The target is a YqcC-like domain-containing protein from Gammaproteobacteria: MDKYRHSMLLLEMLEAALRNAERWESAPPSNTALASAEPFAVDTLSCSQWLQWIFIPRMTQLIALKQPLPQHFELSPYVEEAMKHDSGVNIILGVTRELDNLFKAQ

The starting design is a 63-residue minibinder: MTKIELLEILKQGHQENIEKYEKYVKDAEEKGESEKRVKILKAYLFLSEFRHWTTALEIKLLQ

Co-folded model of the target and the binder:
């Protein structure tokens, strides 16, 4: 499976995990929150909101446009820390660990 | 303010975060901070790089 198809599958699984954990929102955050004038946009959105409204749509856009995908990243340390008190964290980590494996450099 | 002008401001903010977290990662590695701490800083660096990259792409698509 090429990297684009594998990434798209994992993004679909990430949406399913967010829905299973009841963290998938039906309405987007405000345009101000999404466009954030803050240097740390990660501080204006929760981890699950960032995954739903930034990561998934932008990765999907990159895949659709055949753009280079980011490499050498890990999401799971961020997710684990940001959601450490969230009952849905393990469901989300199950998918983000697969994303990390796909994009890890060894 | 045009949409492109707003996106340029946001892109610059993300660039500043890249520089900040690059320094934080380097400092943490030199101090021998925990593997967990270094990975969290690298994740924040990635978040900044991702936002910069996708903001730059959005600007390109609007032109």
């Amino acid at each position: 499976m090429d990297k684009y198809r594998h990434s798209m599958l994992l993004l679909e699984m990430l949406e399913a995990a967010l829905r299973n954990a009841e963290r998938w929102e039906s309405a987007p955050p405000s345009n101000t929150a999404l466009a954030s004038a803050e240097p740390f946009a990660v501080d204006t959105l929760s981890c699950s909101q960032w995954l739903q409204w930034i990561f998934i749509p932008r990765m999907t856009q990159l895949i659709a446009l055949k753009q280079p995908l980011p490499q050498h990243f890990e999401l799971s340390p961020y997710v684990e820390e940001a959601m450490k008190h969230d009952s849905g964290v393990n469901i989300i980590l199950g998918v983000t660990r697969e994303l990390d494996n796909l994009f890890k450099a060894q | 303010m045009t949409k492109i002008e707003l996106l340029e401001i946001l892109k610059q903010g993300h660039q500043e975060n890249i520089e900040k977290y690059e320094k934080y990662v380097k400092d943490a590695e030199e101090k021998g901070e925990s593997e967990k701490r270094v990975k969290i800083l690298k994740a924040y660096l990635f978040l900044s790089e991702f936002r910069h990259w996708t903001t730059a792409l959005e600007i390109k698509l609007l032109q």

The site on the target spans helices and loops. Hydrophobic residues, including Trp50, Phe55, Met59, Pro70 and Phe73, share it with charged ones such as Arg58 and Glu81, and the binder lays its second helix across them. All structures and binding changes here are computed by a model rather than measured.

The first trial changes the binder's threonine 54 to glutamine. The threonine sits in the second helix, against the target's Arg58. Introduced into the binder, this edit gives a predicted affinity far below that of the starting design. No reliable bound structure emerges, so it is only a guess that the longer side chain lacks room.

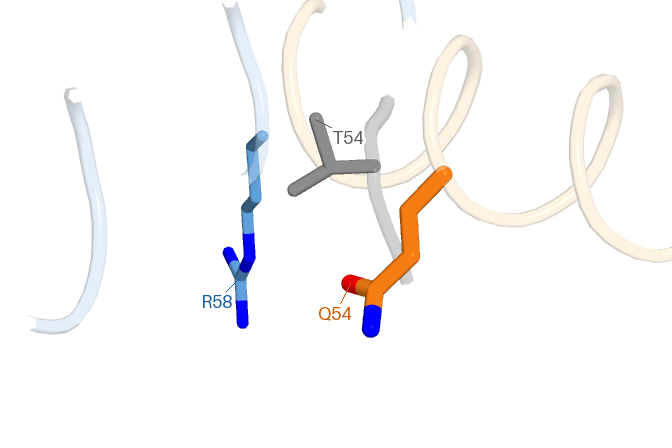
Threonine 54 to glutamine beside the target's Arg58, with the old side chain gray, the new one orange and target residues blue. Only one of the repeated predictions is pictured each time, with dashes for its possible hydrogen bonds; the text follows the consensus of the predictions, so the two can differ.

One helical turn away, the binder's Phe50 nestles among the target's Phe55, Arg58, Met59 and Pro70. Changing phenylalanine 50 to tyrosine reduces predicted binding. The model cannot place this variant with confidence, but an added hydroxyl may be costly in such greasy surroundings.

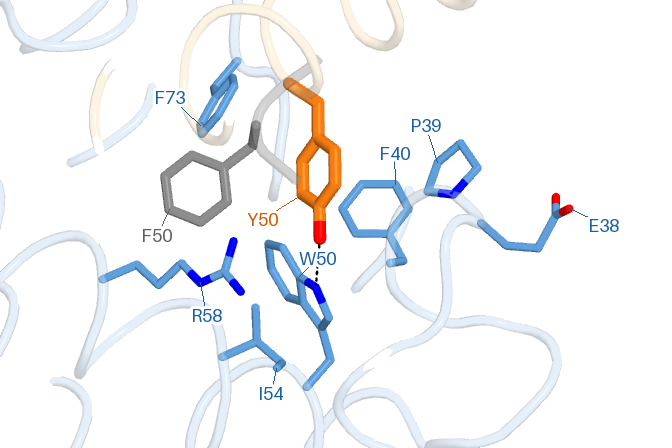
Phenylalanine 50 to tyrosine, with target residues including Trp50, Arg58 and Phe73.

Near the binder's C-terminus, Leu61 only grazes the target's Gln61 and Leu65. For leucine 61 to lysine, predicted affinity is severely compromised. There is no trustworthy structure to inspect, and the leucine's light contacts do not explain so large a loss.

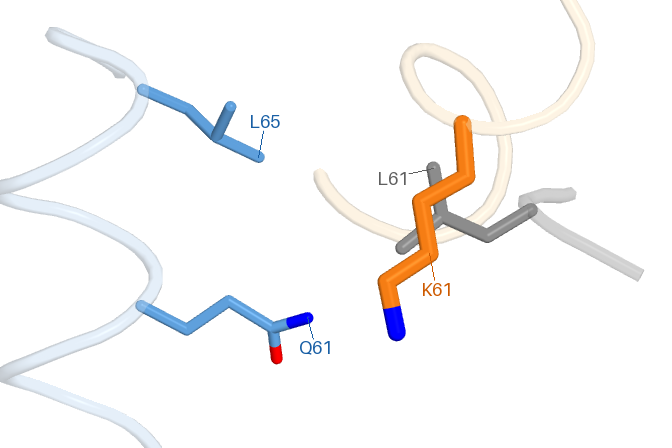
Leucine 61 to lysine, beside the target's Gln61 and Leu65.

The next trial replaces the same lightly touching residue, taking leucine 61 to proline. Applied to this binder, the edit is expected to yield a much looser complex, and its geometry is uncertain. Proline lacks the backbone NH that a helix uses for hydrogen bonding, so it may fray this end as well as removing the leucine.

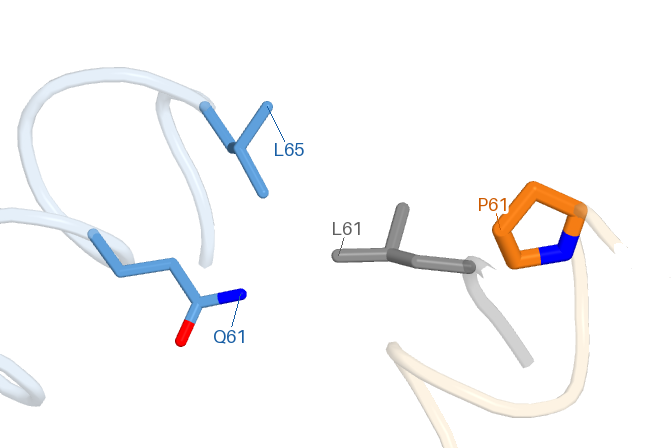
Leucine 61 to proline, beside the target's Gln61 and Leu65.

At the other end of the helix, the binder's Lys36 brushes the target's Glu81. With lysine 36 to alanine, modelled binding is about unchanged, and the starting design stays in place. The alanine makes no consistent contact with the target, which suggests that the lysine adds little in this setting.

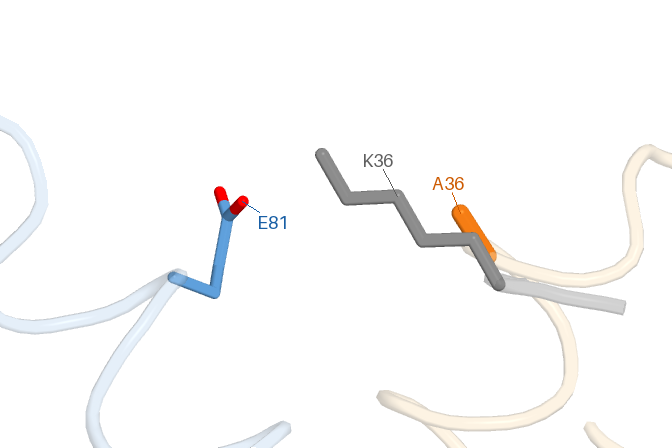
Lysine 36 to alanine, near the target's Glu81.

The binder's Ile40 rests on the target's Pro77 and Glu81. Introducing isoleucine 40 to leucine gives an improved predicted affinity, and this becomes the best design so far. The leucine keeps the Glu81 contact, while the binder's neighbouring Lys39 gains a salt bridge to the target's Glu74. Moving the side chain's branch away from the backbone may let the helix settle more comfortably.

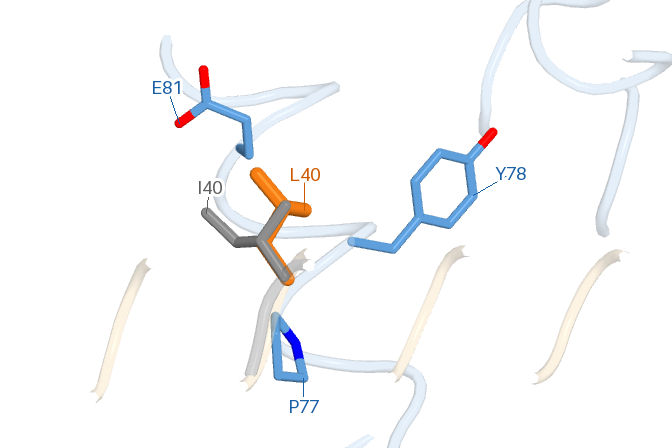
Isoleucine 40 to leucine, with the target's Pro77, Tyr78 and Glu81.

With Leu40 carried forward, the binder's Leu61 lies against the target's Leu65. In this binder, leucine 61 to serine sharply reduces predicted binding and leaves no dependable structure. Lysine, proline and serine all fare badly here, so a hydrophobic, helix-friendly residue probably matters, either for the interface or for the binder's own fold.

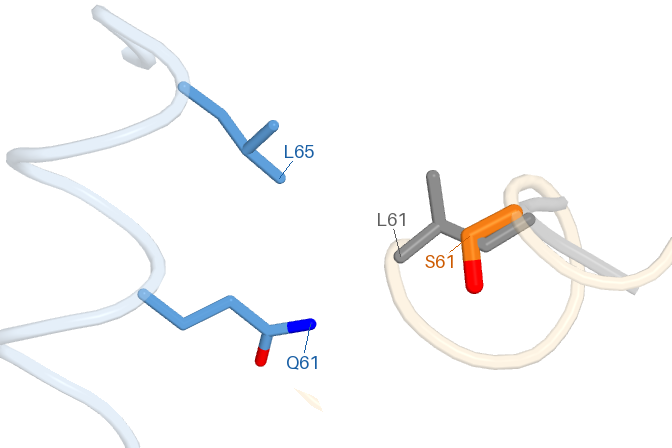
Leucine 61 to serine, beside the target's Gln61 and Leu65.

Midway along the helix, the binder's Phe46 contacts the target's Pro70, Phe73 and Leu75. For phenylalanine 46 to methionine, computed affinity falls below that of the best design so far. Methionine meets the target's His72 and Phe73 instead, and the interface shifts around it. Among other changes, the binder's His14 gains a hydrogen bond to the backbone of the target's Ala37, but its Lys39 loses the salt bridge and its Arg51 loses a hydrogen bond to the backbone of the target's Leu34. The gains apparently do not cover the losses.

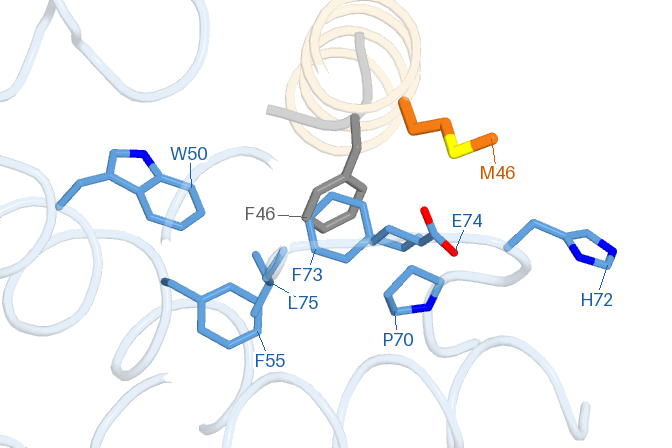
Phenylalanine 46 to methionine, with target residues including Pro70, His72, Phe73 and Leu75.

Next comes leucine 40 to phenylalanine, where the binder leans on the target's Glu81. The edit yields a far looser binder in the prediction. No convincing complex is available to show why, though the rigid ring may fit poorly in leucine's place.

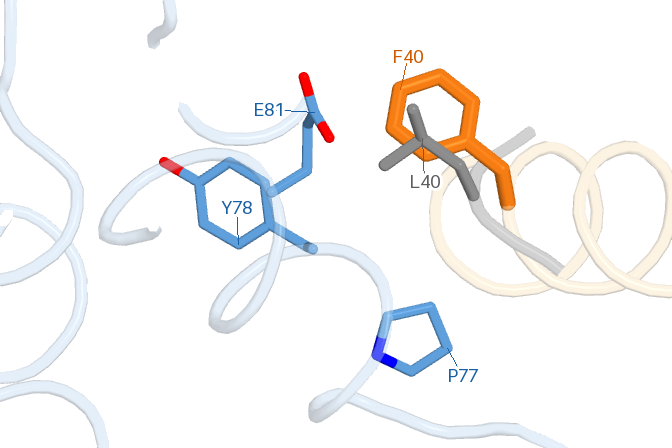
Leucine 40 to phenylalanine, with the target's Pro77, Tyr78 and Glu81.

Leucine 40 to methionine puts a flexible, unbranched chain at that same contact with the target's Glu81. In predicted binding, this variant is badly impaired, again with no reliable placement. Methionine is hydrophobic and close to leucine in size, so shape seems to count for more than greasiness alone.

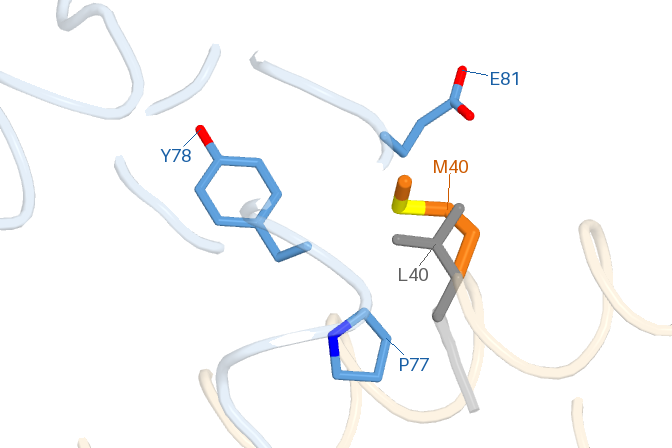
Leucine 40 to methionine, with the target's Pro77, Tyr78 and Glu81.

Phenylalanine 46 to leucine removes the binder's ring from the target's Pro70, Phe73 and Leu75. The edit gives a compromised affinity in the model. Like methionine, leucine touches the target's His72 and Phe73, and the binder again gains the His14 hydrogen bond while losing the Lys39 salt bridge and the Arg51 hydrogen bond. A smaller hydrophobic residue seems to offer too little in return for the ring.

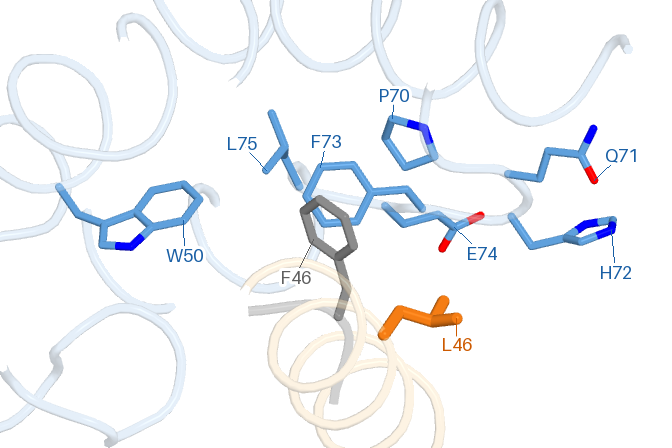
Phenylalanine 46 to leucine, with target residues including Pro70, His72, Phe73 and Leu75.

The binder's Leu57 sits against Gln67 in a target loop. Changing leucine 57 to glutamine reduces modelled binding. The glutamine contacts the target's Arg58 instead, and the binder's distant Lys39 loses its salt bridge. A nonpolar side chain may be better at holding this part of the helix against the loop.

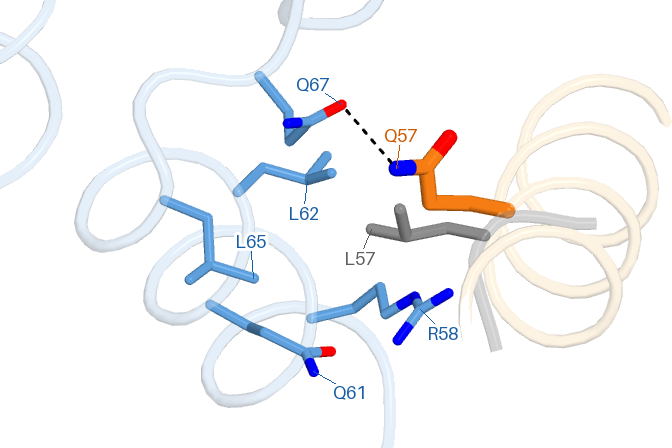
Leucine 57 to glutamine, with target residues including Arg58, Leu62 and Gln67.

Leucine 40 to tyrosine brings a hydroxyl-bearing ring to the binder's contact with the target's Glu81. Predicted affinity for this edit is lower. Tyrosine still reaches Glu81, but the binder's Arg51 loses its hydrogen bond to the target backbone. Leucine's shape again seems preferred, although the contacts do not explain why tyrosine costs less than phenylalanine or methionine.

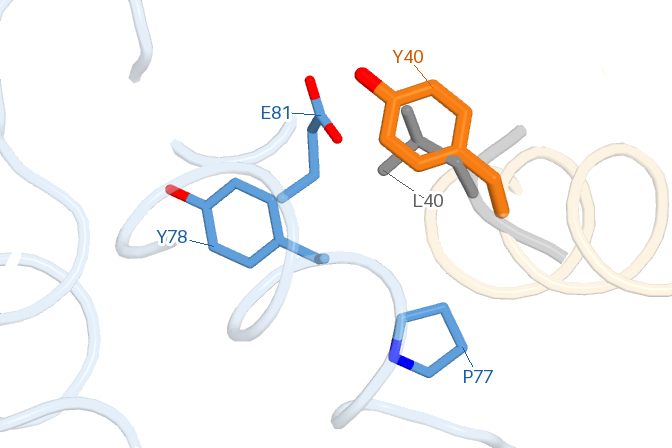
Leucine 40 to tyrosine, with the target's Pro77, Tyr78 and Glu81.

Phenylalanine 50 to tyrosine returns, now in the binder carrying Leu40, where the original ring still lies among the target's Phe55, Arg58, Met59 and Pro70. The edit is predicted to yield a looser binder. Tyrosine gives up those contacts and merely skims the target's Leu62. The binder gains the His14 hydrogen bond, but its Arg51 lets go of the target's Leu34 and Ile54, and its Trp53 of Leu62. This fits a pocket that accepts a hydroxyl poorly.

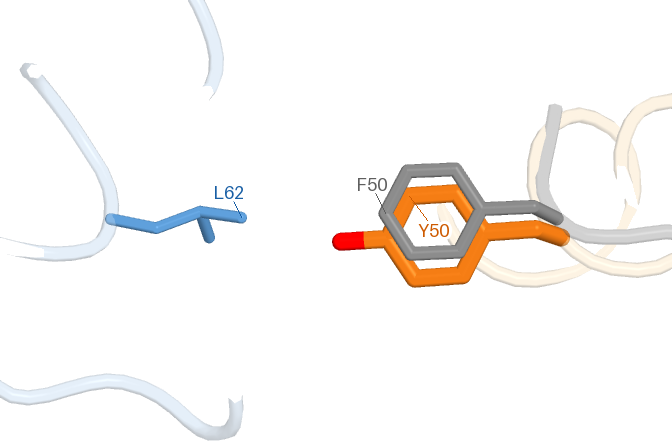
Phenylalanine 50 to tyrosine near the target's Leu62, with the old binder laid onto the new pose.

Phenylalanine 46 to glutamate puts a charge where the binder's ring meets the target's Pro70, Phe73 and Leu75. In predicted binding, the variant is improved, and it becomes the best design so far. Glutamate lies against the target's His72 and Phe73, and forms hydrogen bonds to His72 and the backbone of Glu74. The binder also trades the Arg51 hydrogen bond for the His14 one, as it does with methionine and leucine here. The likelier advantage is therefore glutamate's own polar bonding to the loop, achieved without losing the Lys39 salt bridge.

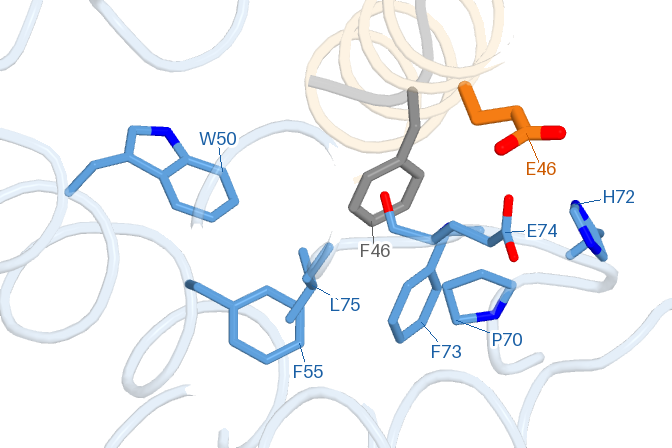
Phenylalanine 46 to glutamate, with target residues including His72, Phe73 and Glu74.

With Leu40 and Glu46 in place, the binder's Leu47 touches the target's Phe40 and Trp50. Introducing leucine 47 to serine gives a greatly improved predicted affinity, and the edit is kept. Serine tucks against the target's Pro39, Phe40 and Phe73 and forms a hydrogen bond to the Phe40 backbone. The binder's Phe50 now reaches Phe73 too, although its Glu46 loses the hydrogen bond to His72. A small polar side chain probably lets the helix sit closer while giving the loop backbone a partner.

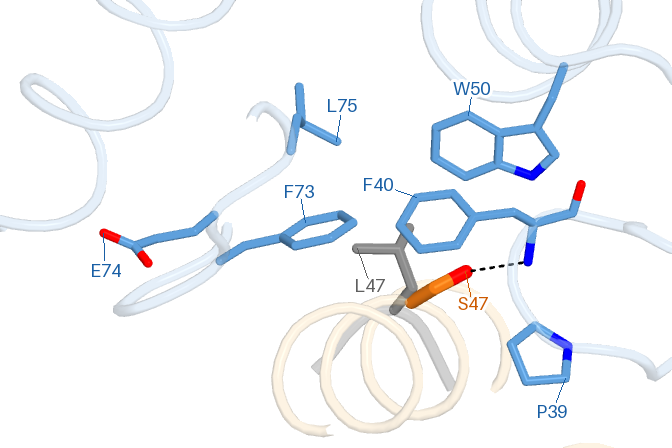
Leucine 47 to serine, with target residues including Pro39, Phe40, Trp50 and Phe73.

The best design overall combines isoleucine 40 to leucine, phenylalanine 46 to glutamate and leucine 47 to serine. Its interface is modelled with confidence, and it is predicted to bind far better than the start.

Its sequence is: MTKIELLEILKQGHQENIEKYEKYVKDAEEKGESEKRVKLLKAYLESSEFRHWTTALEIKLLQ

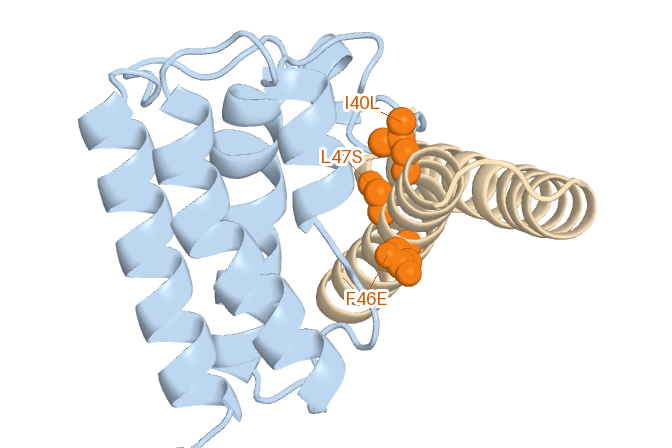
The final complex, with the target pale blue, the binder pale orange and side chains that differ from the start as orange spheres.

Against this target, the predictions favor a helix with a hydrophobic anchor and polar residues facing the loop backbones. The anchor is the binder's Phe50, set among the target's Trp50, Phe55, Met59, Pro70 and Phe73. Beside it, glutamate at binder position 46 and serine at 47 form hydrogen bonds to the backbones of the target's Glu74 and Phe40, respectively, and outperform the hydrophobic residues tried there.

On either side, the predictions favor leucine at binder positions 40, 57 and 61, and the compact Thr54 against the target's Arg58, which also forms a salt bridge with the binder's Glu58. Binder position 36 appears tolerant, though it is tested only in the starting design and its lysine pairs with the target's Glu81 in the final one. The binder substitutions to avoid are tyrosine at 50, glutamine at 54 or 57, methionine or leucine at 46, phenylalanine, tyrosine or methionine at 40, and lysine, proline or serine at 61.